# Designing a minibinder against aminopeptidase N

The target is aminopeptidase N from Neisseria gonorrhoeae.

Target sequence: MLDTLAVRFLPKWHELNRQAAKQENQSYEYSPETAGWRTLRNVCRAFVLRADPAHIETVAEKYGEMAQNMTHEWGILSAVNGNESDTRNCLLAQFADKFSDDALVMDKYFALIGSSRRSDTLQQVQTALQHPKFSLENPNKARSLIGSFSRNVPHFHAQDGSGYRFIADKVIEIDRFNPQVAARLVQAFNLCNKLEPHRKTW

Starting binder: NRRRSLRKLALDILKEIFREFPEIFDSEEGKELFETFLKALKFILSDEQIEELKEFLEDFFDEEEFEEFFKKYF

Predicted structure:
């Protein structure tokens, strides 16, 4: 449905994005309306990127002028997070490098990795376990990366069982440090019992 | 003036989505992105345009559904 909407209204998403950009750039007053135009702009980017994945190169080209603070960067990165390109990876890496000393912002970075619709999300999650700012012993980091993946429906419920095996292994590891976090992750398997009979290997 | 034209474009897109895809709010597919669109419109549309949207939407929901939907987003 969303891919159909993206294609059906593509010229209108572009026009709306262009016009919303003018409203955002012309307003210096802090207001709910200014935040609304910025949000609308990111909605348009998300729809355009579904219909035209190569458009991420235009987003990246203009990223520096659009991303004036962490909140602006977060909105843009959320819109591009599912893009299959190396450009998406570069933008996320720049964000993590820029805010590497801010634990709350690094939580957002790990959540982006875990929640992505990219085809290689499990591999990127596994790579993120080795990130210098990540520790499975830290409950916020575990919730951000592992928790986000457990809610990532296409990847957690992947037909080959890889998402279930990954989360099961992490539950065992996390239980040694944070039984409460592990218990919450176990709850993700409740839906599994209703969906596919062969997913009970854990 | 230009803001009024832009708000009308955003409102017209939403109306056309409902005309072509009335099942959008019952679907889990992409619900987050569409809900983000509605939340953005809440802060952008004038009170007059919100009322116009309310009148438009009344045909797509029963009375109880409509109140719950409208309260959630507007």
């Amino acid at each position: 449905m969303l891919d159909t909407l993206a294609v059906r209204f593509l010229p209108k998403w572009h026009e709306l994005n262009r016009q919303a950009a003018k409203q955002e750039n012309q307003s210096y007053e802090y207001s709910p309306e200014t935040a609304g135009w910025r949000t609308l702009r990111n909605v348009c980017r998300a729809f355009v990127l579904r219909a035209d994945p190569a458009h991420i190169e235009t987003v990246a080209e203009k990223y520096g002028e659009m991303a004036q603070n962490m909140t602006h960067e977060w909105g843009i990165l959320s819109a591009v997070n599912g893009n299959e390109s190396d450009t998406r990876n570069c933008l996320l890496a720049q964000f993590a490098d820029k805010f590497s000393d801010d634990a709350l912002v690094m939580d957002k970075y790990f959540a982006l990795i875990g929640s992505s619709r990219r085809s290689d999300t499990l591999q990127q999650v596994q790579t993120a376990l080795q990130h210098p700012k990540f520790s499975l012993e830290n409950p916020n980091k575990a919730r951000s990366l592992i928790g986000s993946f457990s809610r990532n429906v296409p990847h957690f419920h992947a037909q080959d069982g890889s998402g279930y095996r990954f989360i099961a292994d992490k539950v065992i590891e996390i239980d040694r440090f944070n039984p409460q976090v592990a218990a919450r992750l176990v709850q993700a398997f409740n839906l599994c019992n209703k969906l596919e009979p062969h997913r009970k290997t854990w | 003036n230009r803001r009024r034209s832009l708000r009308k474009l955003a409102l017209d897109i939403l109306k056309e989505i409902f005309r072509e895809f009335p099942e959008i709010f019952d679907s889990e597919e992409g619900k987050e992105l569409f809900e983000t669109f509605l939340k953005a419109l809440k802060f952008i549309l004038s009170d007059e345009q919100i009322e116009e949207l309310k009148e438009f939407l009344e045909d797509f929901f029963d009375e109880e559904e409509f109140e719950e939907f409208f309260k959630k987003y507007f």

None of these binders has been made or assayed, so every structure and outcome is a computed prediction.

## Helices 1 and 3 of the binder

The first variant carries I17V and leaves predicted affinity about the same. The starting design remains the reference, the best design so far, on which each new variant is built. In binder helix 1, Ile17 lies against target Leu5, Phe9 and Trp13. The shorter valine no longer reaches Trp13 but keeps the other two, which may be enough for this hydrophobic patch.

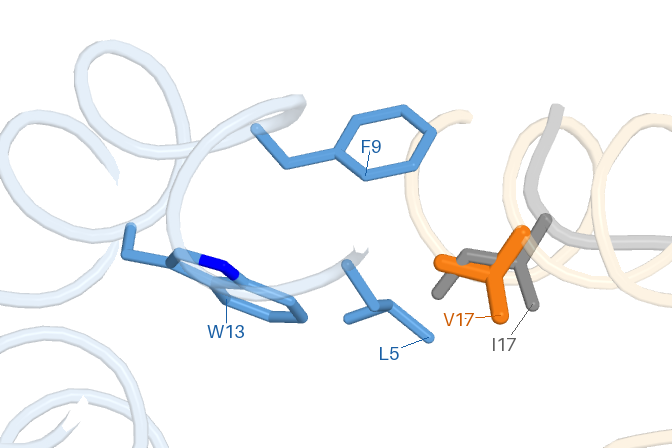
The I17V change beside target Leu5, Phe9 and Trp13, with the old side chain gray, the new one orange and target residues blue. These views use one predicted model apiece and draw its polar contacts as dashes; the discussion ignores those that don't recur across predictions.

Combining E20W, E29L and A40L is predicted to be severely damaging, and the changes are dropped. In the reference, binder Glu20 forms a salt bridge with target Arg8, binder Glu29 hydrogen-bonds to the backbone of target Met1, and binder Ala40 sits against target Thr39 and Leu40. The variant cannot be placed reliably on the target. Lost polar bonds or crowding at position 40 could be responsible, but the effects cannot be separated.

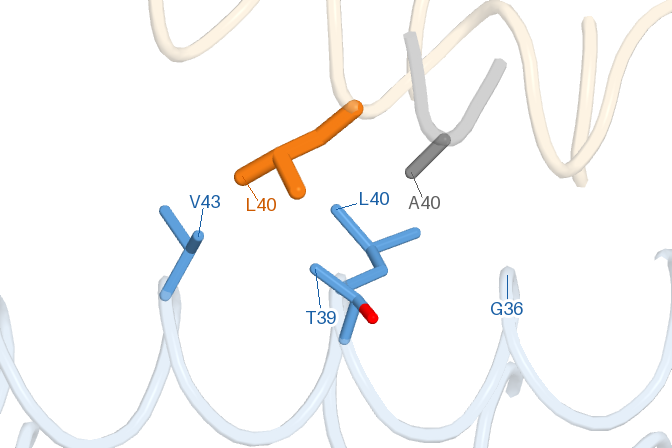
The A40L change with target Gly36, Thr39, Leu40 and Val43.

With L6V, the modelled interaction gets stronger, and this variant becomes the reference. Leu6, in binder helix 1, touches target Leu16, Gln19, Gln23 and Trp37; valine keeps all but Leu16. A compact side chain may fit more comfortably here, although no new contact explains the gain.

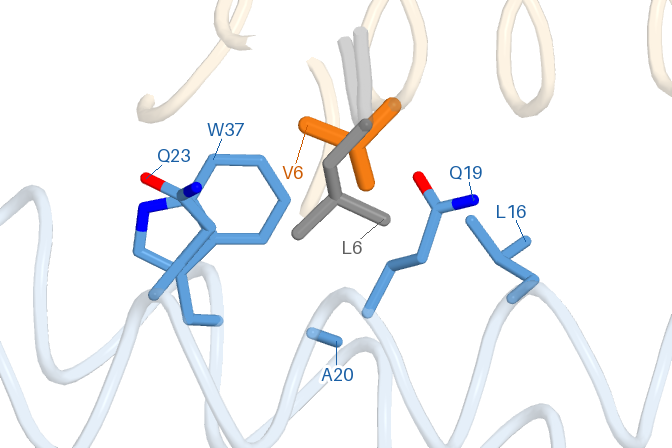
The L6V change among target Leu16, Gln19, Gln23 and Trp37.

Together, D26K, L33K and F43L are predicted to be tolerated, without enough benefit to be kept. Binder Asp26 only grazes the target near Arg199, and lysine finds no lasting partner. In helix 3, Leu33 meets target Val43, Ala46 and Phe47, whereas lysine meets Leu2 and Phe47 and approaches the like charge of target Arg50. Binder residue 43 trades target Pro32 for Gly36. Gains and losses could be cancelling.

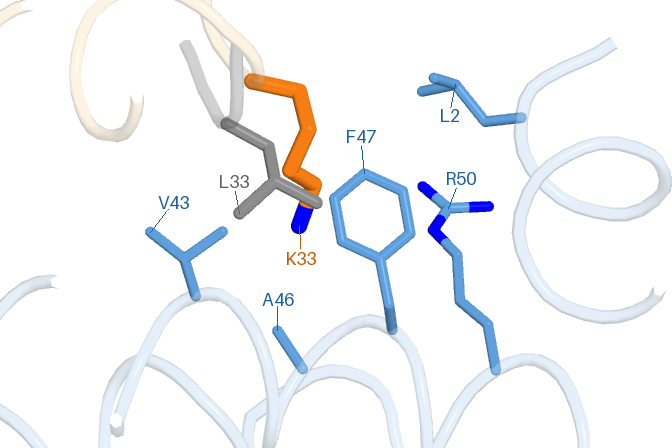
The L33K change with target Leu2, Val43, Ala46, Phe47 and Arg50.

## The polar rim and its neighbours

E58N makes little difference to predicted affinity, so the reference stands. Glu58, in binder helix 4, only brushes target Lys200, and asparagine makes no persistent contact. This side chain probably has little to lose.

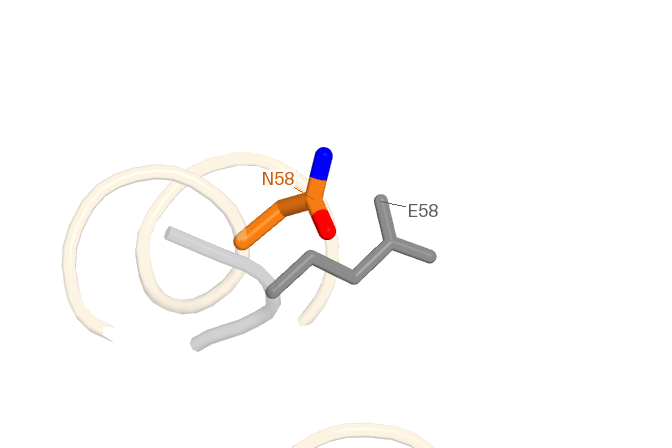
The E58N change, with no target residue near enough to draw.

The set E20W, L33K and I44Y is predicted to destabilize the complex greatly and is discarded. No dependable binding arrangement emerges, so only the old contacts offer clues. Binder Glu20 pairs with target Arg8, binder Leu33 covers a hydrophobic patch, and binder Ile44 fits against target Gly36, Trp37 and Leu40, where tyrosine may be too bulky. E20W has now appeared in both severe losses, which makes it suspect without proving it the cause.

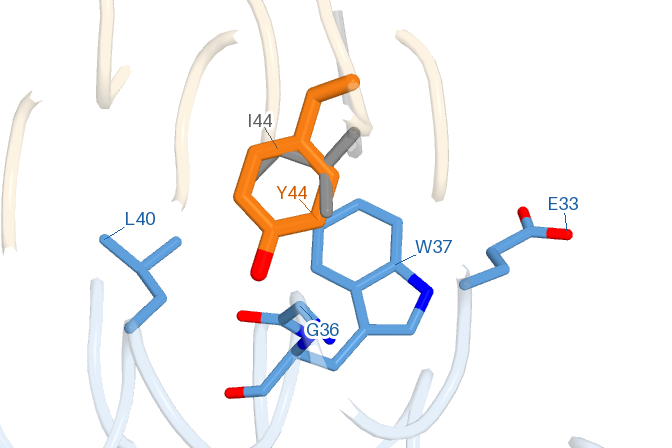
The I44Y change with target Glu33, Gly36, Trp37 and Leu40.

For E16Y, the modelled interaction is about as strong as before, and the change is not retained. Like Glu16 in binder helix 1, tyrosine touches target Phe9, and it adds a hydrogen bond to target Arg8. However, the binder shifts and its Glu20 loses the salt bridge to that arginine, so one polar interaction appears to replace another.

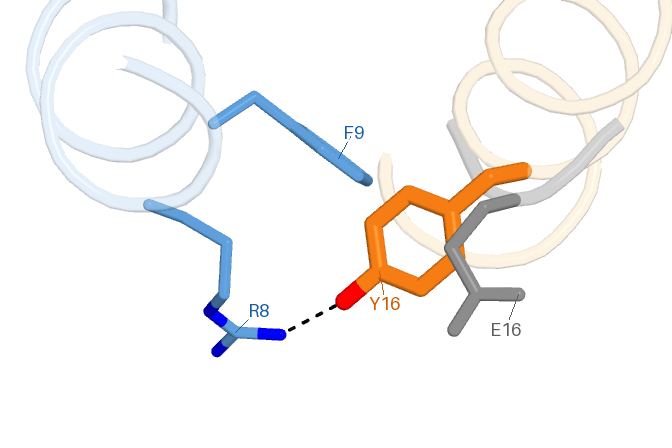
The E16Y change beside target Arg8 and Phe9.

## The face of helix 3

L33K alone is predicted to be tolerated, leaving the reference as it is. Binder residue 33 gives up target Val43, Ala46 and Phe47 for Leu2. Meanwhile helix 1 gains contacts, including a salt bridge from binder Glu16 to target Lys12, which may compensate.

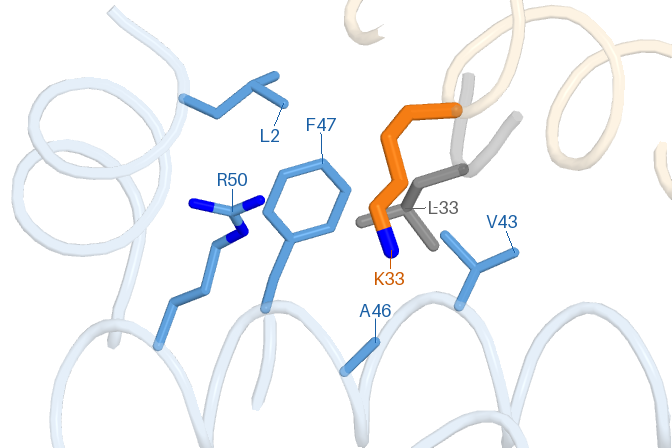
The L33K change near target Leu2, Val43, Ala46, Phe47 and Arg50.

When L33M, A40N and F60D are combined, predicted affinity is far lower, and none is kept. The variant has no trustworthy placement on the target. Besides altering position 33, it puts a larger, polar group where binder Ala40 meets target Thr39 and Leu40, and a charge at binder Phe60, whose backbone hydrogen-bonds to that of target Lys200. Both replacements of Ala40 accompany large losses, suggesting limited room, though neither is tested alone.

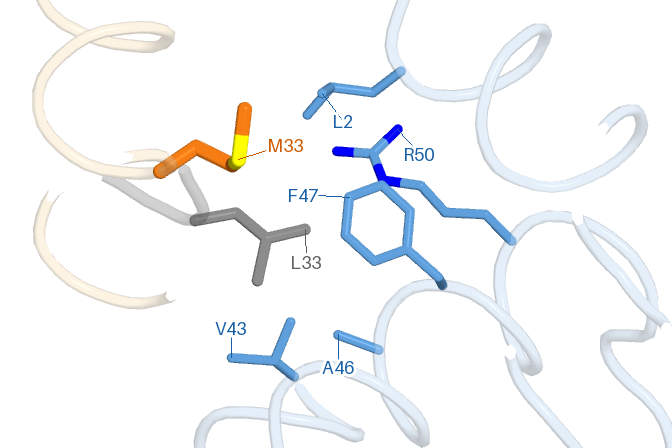
The L33M change, laid onto the earlier design's pose, with target Leu2, Val43, Ala46, Phe47 and Arg50.

F37M is predicted to destabilize the complex, so phenylalanine stays. The ring of binder Phe37 contacts target Trp13, Leu40 and Val43, while methionine only just reaches Val43. A flexible chain apparently cannot fill this hydrophobic site as a broad aromatic ring does.

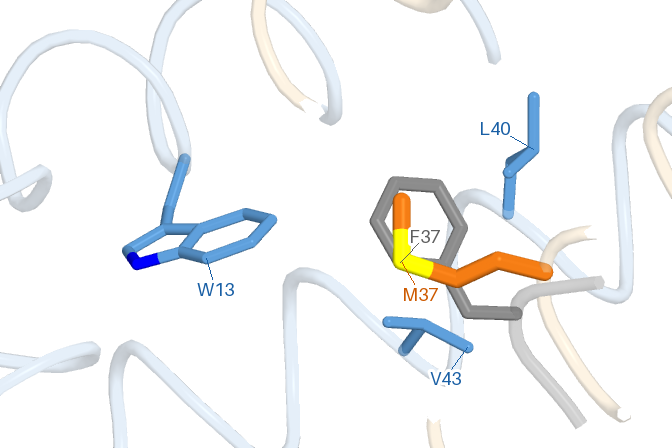
The F37M change with target Trp13, Leu40 and Val43.

On its own, F43L is predicted to be advantageous, and it joins L6V in the reference. Binder Phe43 touches target Pro32; leucine keeps that contact and adds Gly36. Glycine leaves the surface of the target helix exposed, and leucine may settle against it more readily than a rigid ring. The same change brought no net gain alongside D26K and L33K, showing how a combination can hide a useful substitution.

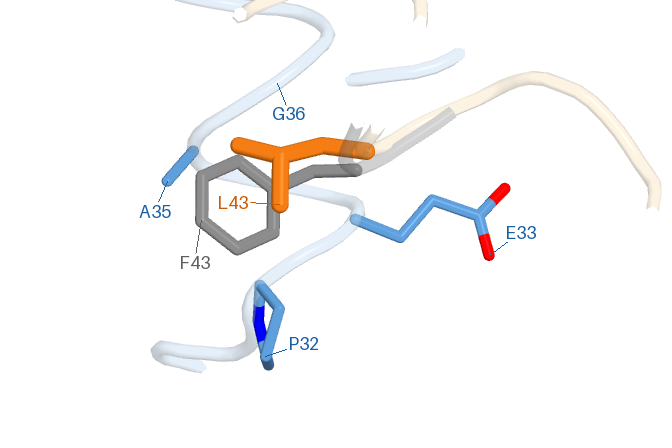
The F43L change beside target Pro32, Glu33, Ala35 and Gly36.

T36K leaves the modelled interaction essentially unchanged and is not carried forward. Binder Thr36 rests against target Val43, whereas lysine merely skims Thr39, Val43 and Ser78. The threonine contact therefore seems to contribute little.

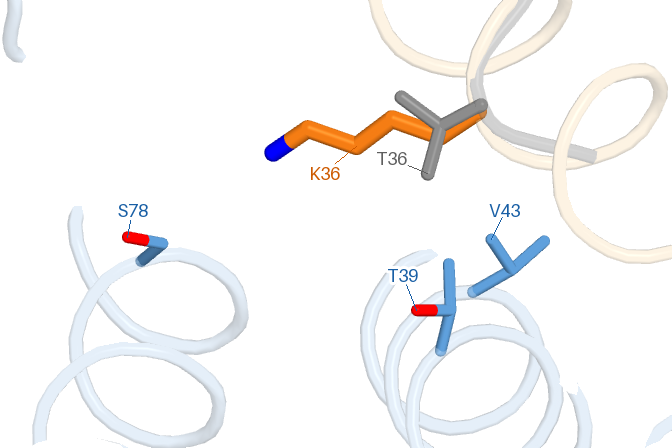
The T36K change with target Thr39, Val43 and Ser78.

## Helix 1 and the binder's loops

With I13L, predicted affinity holds level, and the reference keeps isoleucine. Both isomers contact target Lys12 and Trp13, but leucine exchanges target Leu16 for Phe9. This looks like an even trade of hydrophobic partners.

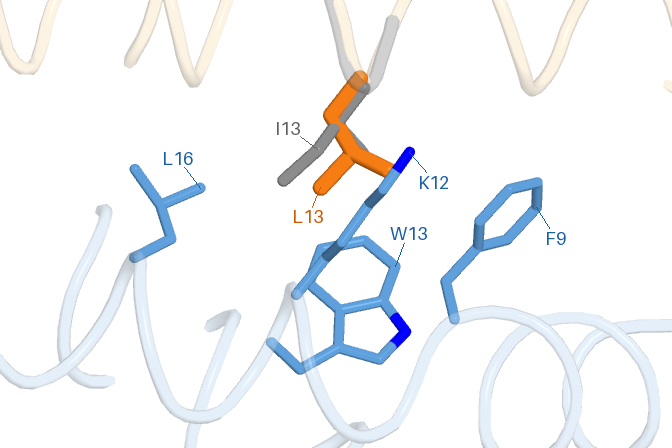
The I13L change among target Phe9, Lys12, Trp13 and Leu16.

The combination of L9M, I17V and F21Q is predicted to stabilize the complex, and all three enter the reference. Binder Met9 keeps leucine's contacts with target Glu15 and Leu16, and binder Val17 here retains target Leu5, Phe9 and Trp13. In the loop after helix 1, Phe21 lies against target Met1, Thr4 and Leu5; glutamine keeps Leu5 and hydrogen-bonds to the Met1 backbone. That bond is a plausible source of the gain, but no variant isolates it, and I17V was neutral alone in the starting design.

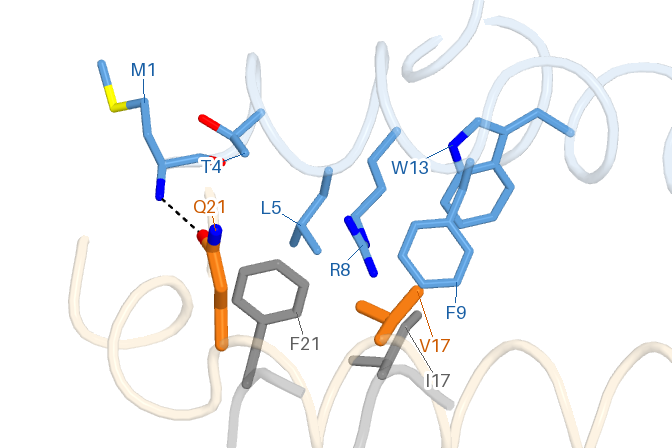
The F21Q and I17V changes with target Met1, Thr4, Leu5, Arg8, Phe9 and Trp13.

After F61E, the modelled interaction gets weaker, and the change is set aside. Phe61, in a binder loop, makes only glancing contact with target Lys200, and glutamate forms no lasting pair with it despite the opposite charge. These contacts do not explain the loss; the ring may instead support the binder's own fold.

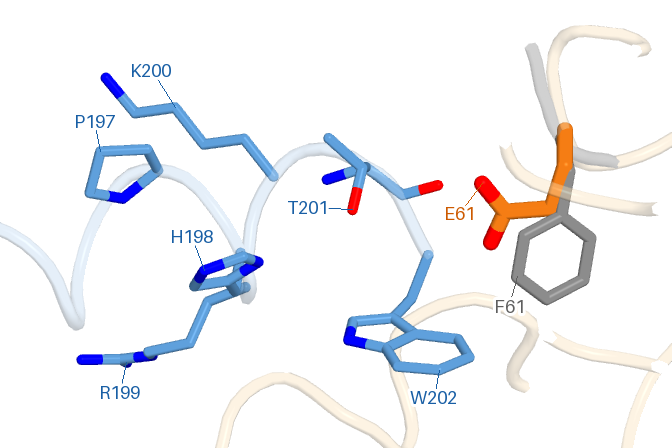
The F61E change near target residues Pro197 through Trp202.

A variant with Q21F, K31H and F60V has lower predicted affinity and does not replace the reference. Restoring binder Phe21 gives contacts with target Thr4, Leu5 and Phe9 but removes the hydrogen bond to Met1. Binder Val60 lacks the backbone bond that Phe60 makes to target Lys200, while position 31 has no regular target partner in either form. Either lost bond could matter.

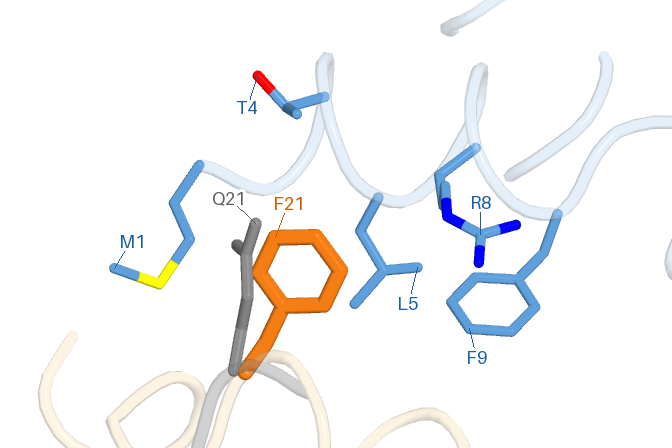
The Q21F change with target Met1, Thr4, Leu5, Arg8 and Phe9.

R3K is predicted to be tolerated, and the reference is unchanged. Near the start of binder helix 1, lysine preserves arginine's contact with target Gln23 and adds a salt bridge to target Glu33. Binder Arg7 already pairs with that glutamate, so a second positive charge may add little.

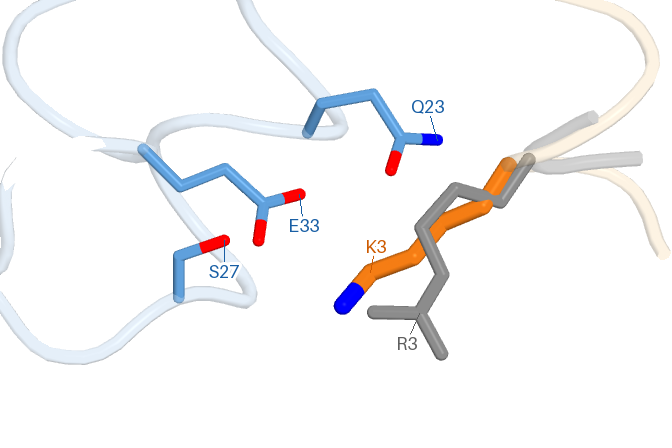
The R3K change beside target Gln23, Ser27 and Glu33.

## The interface as a whole

The best design carries L6V, L9M, I17V, F21Q and F43L. Its predicted affinity is far higher than that of the starting binder, and its interface is modelled with confidence.

Final binder: NRRRSVRKMALDILKEVFREQPEIFDSEEGKELFETFLKALKLILSDEQIEELKEFLEDFFDEEEFEEFFKKYF

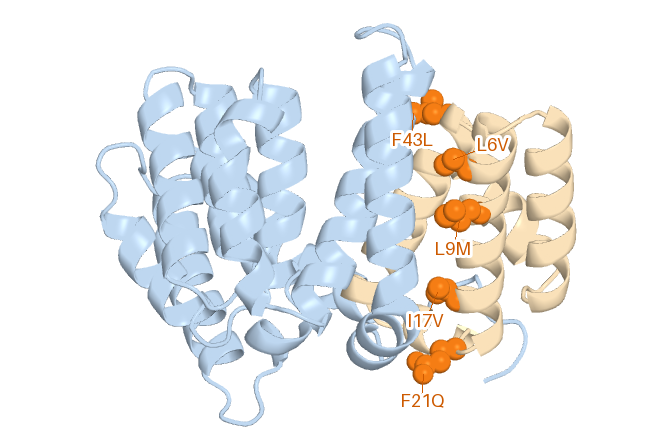
The whole final complex, with the target pale blue, the binder pale orange and side chains that differ from the start as orange spheres.

The predictions favor a hydrophobic face built from binder helices 1 and 3. Its best-supported anchor is aromatic Phe37, set against target Trp13, Leu40 and Val43. Aliphatic side chains suit binder positions 9, 13 and 17, with some freedom of shape. Larger is not always better: valine is preferred to leucine at position 6, and leucine to phenylalanine at 43. Positions 33 and 36 each accept lysine without benefit.

Around this face, the favored design has polar links from binder Arg7, Glu20 and Gln21 to target Glu33, Arg8 and the Met1 backbone, respectively. The predictions argue against methionine at binder position 37 and glutamate at 61. They also suggest keeping binder Glu20, a small Ala40, Ile44 and Phe60, although that advice rests on variants with several changes at once.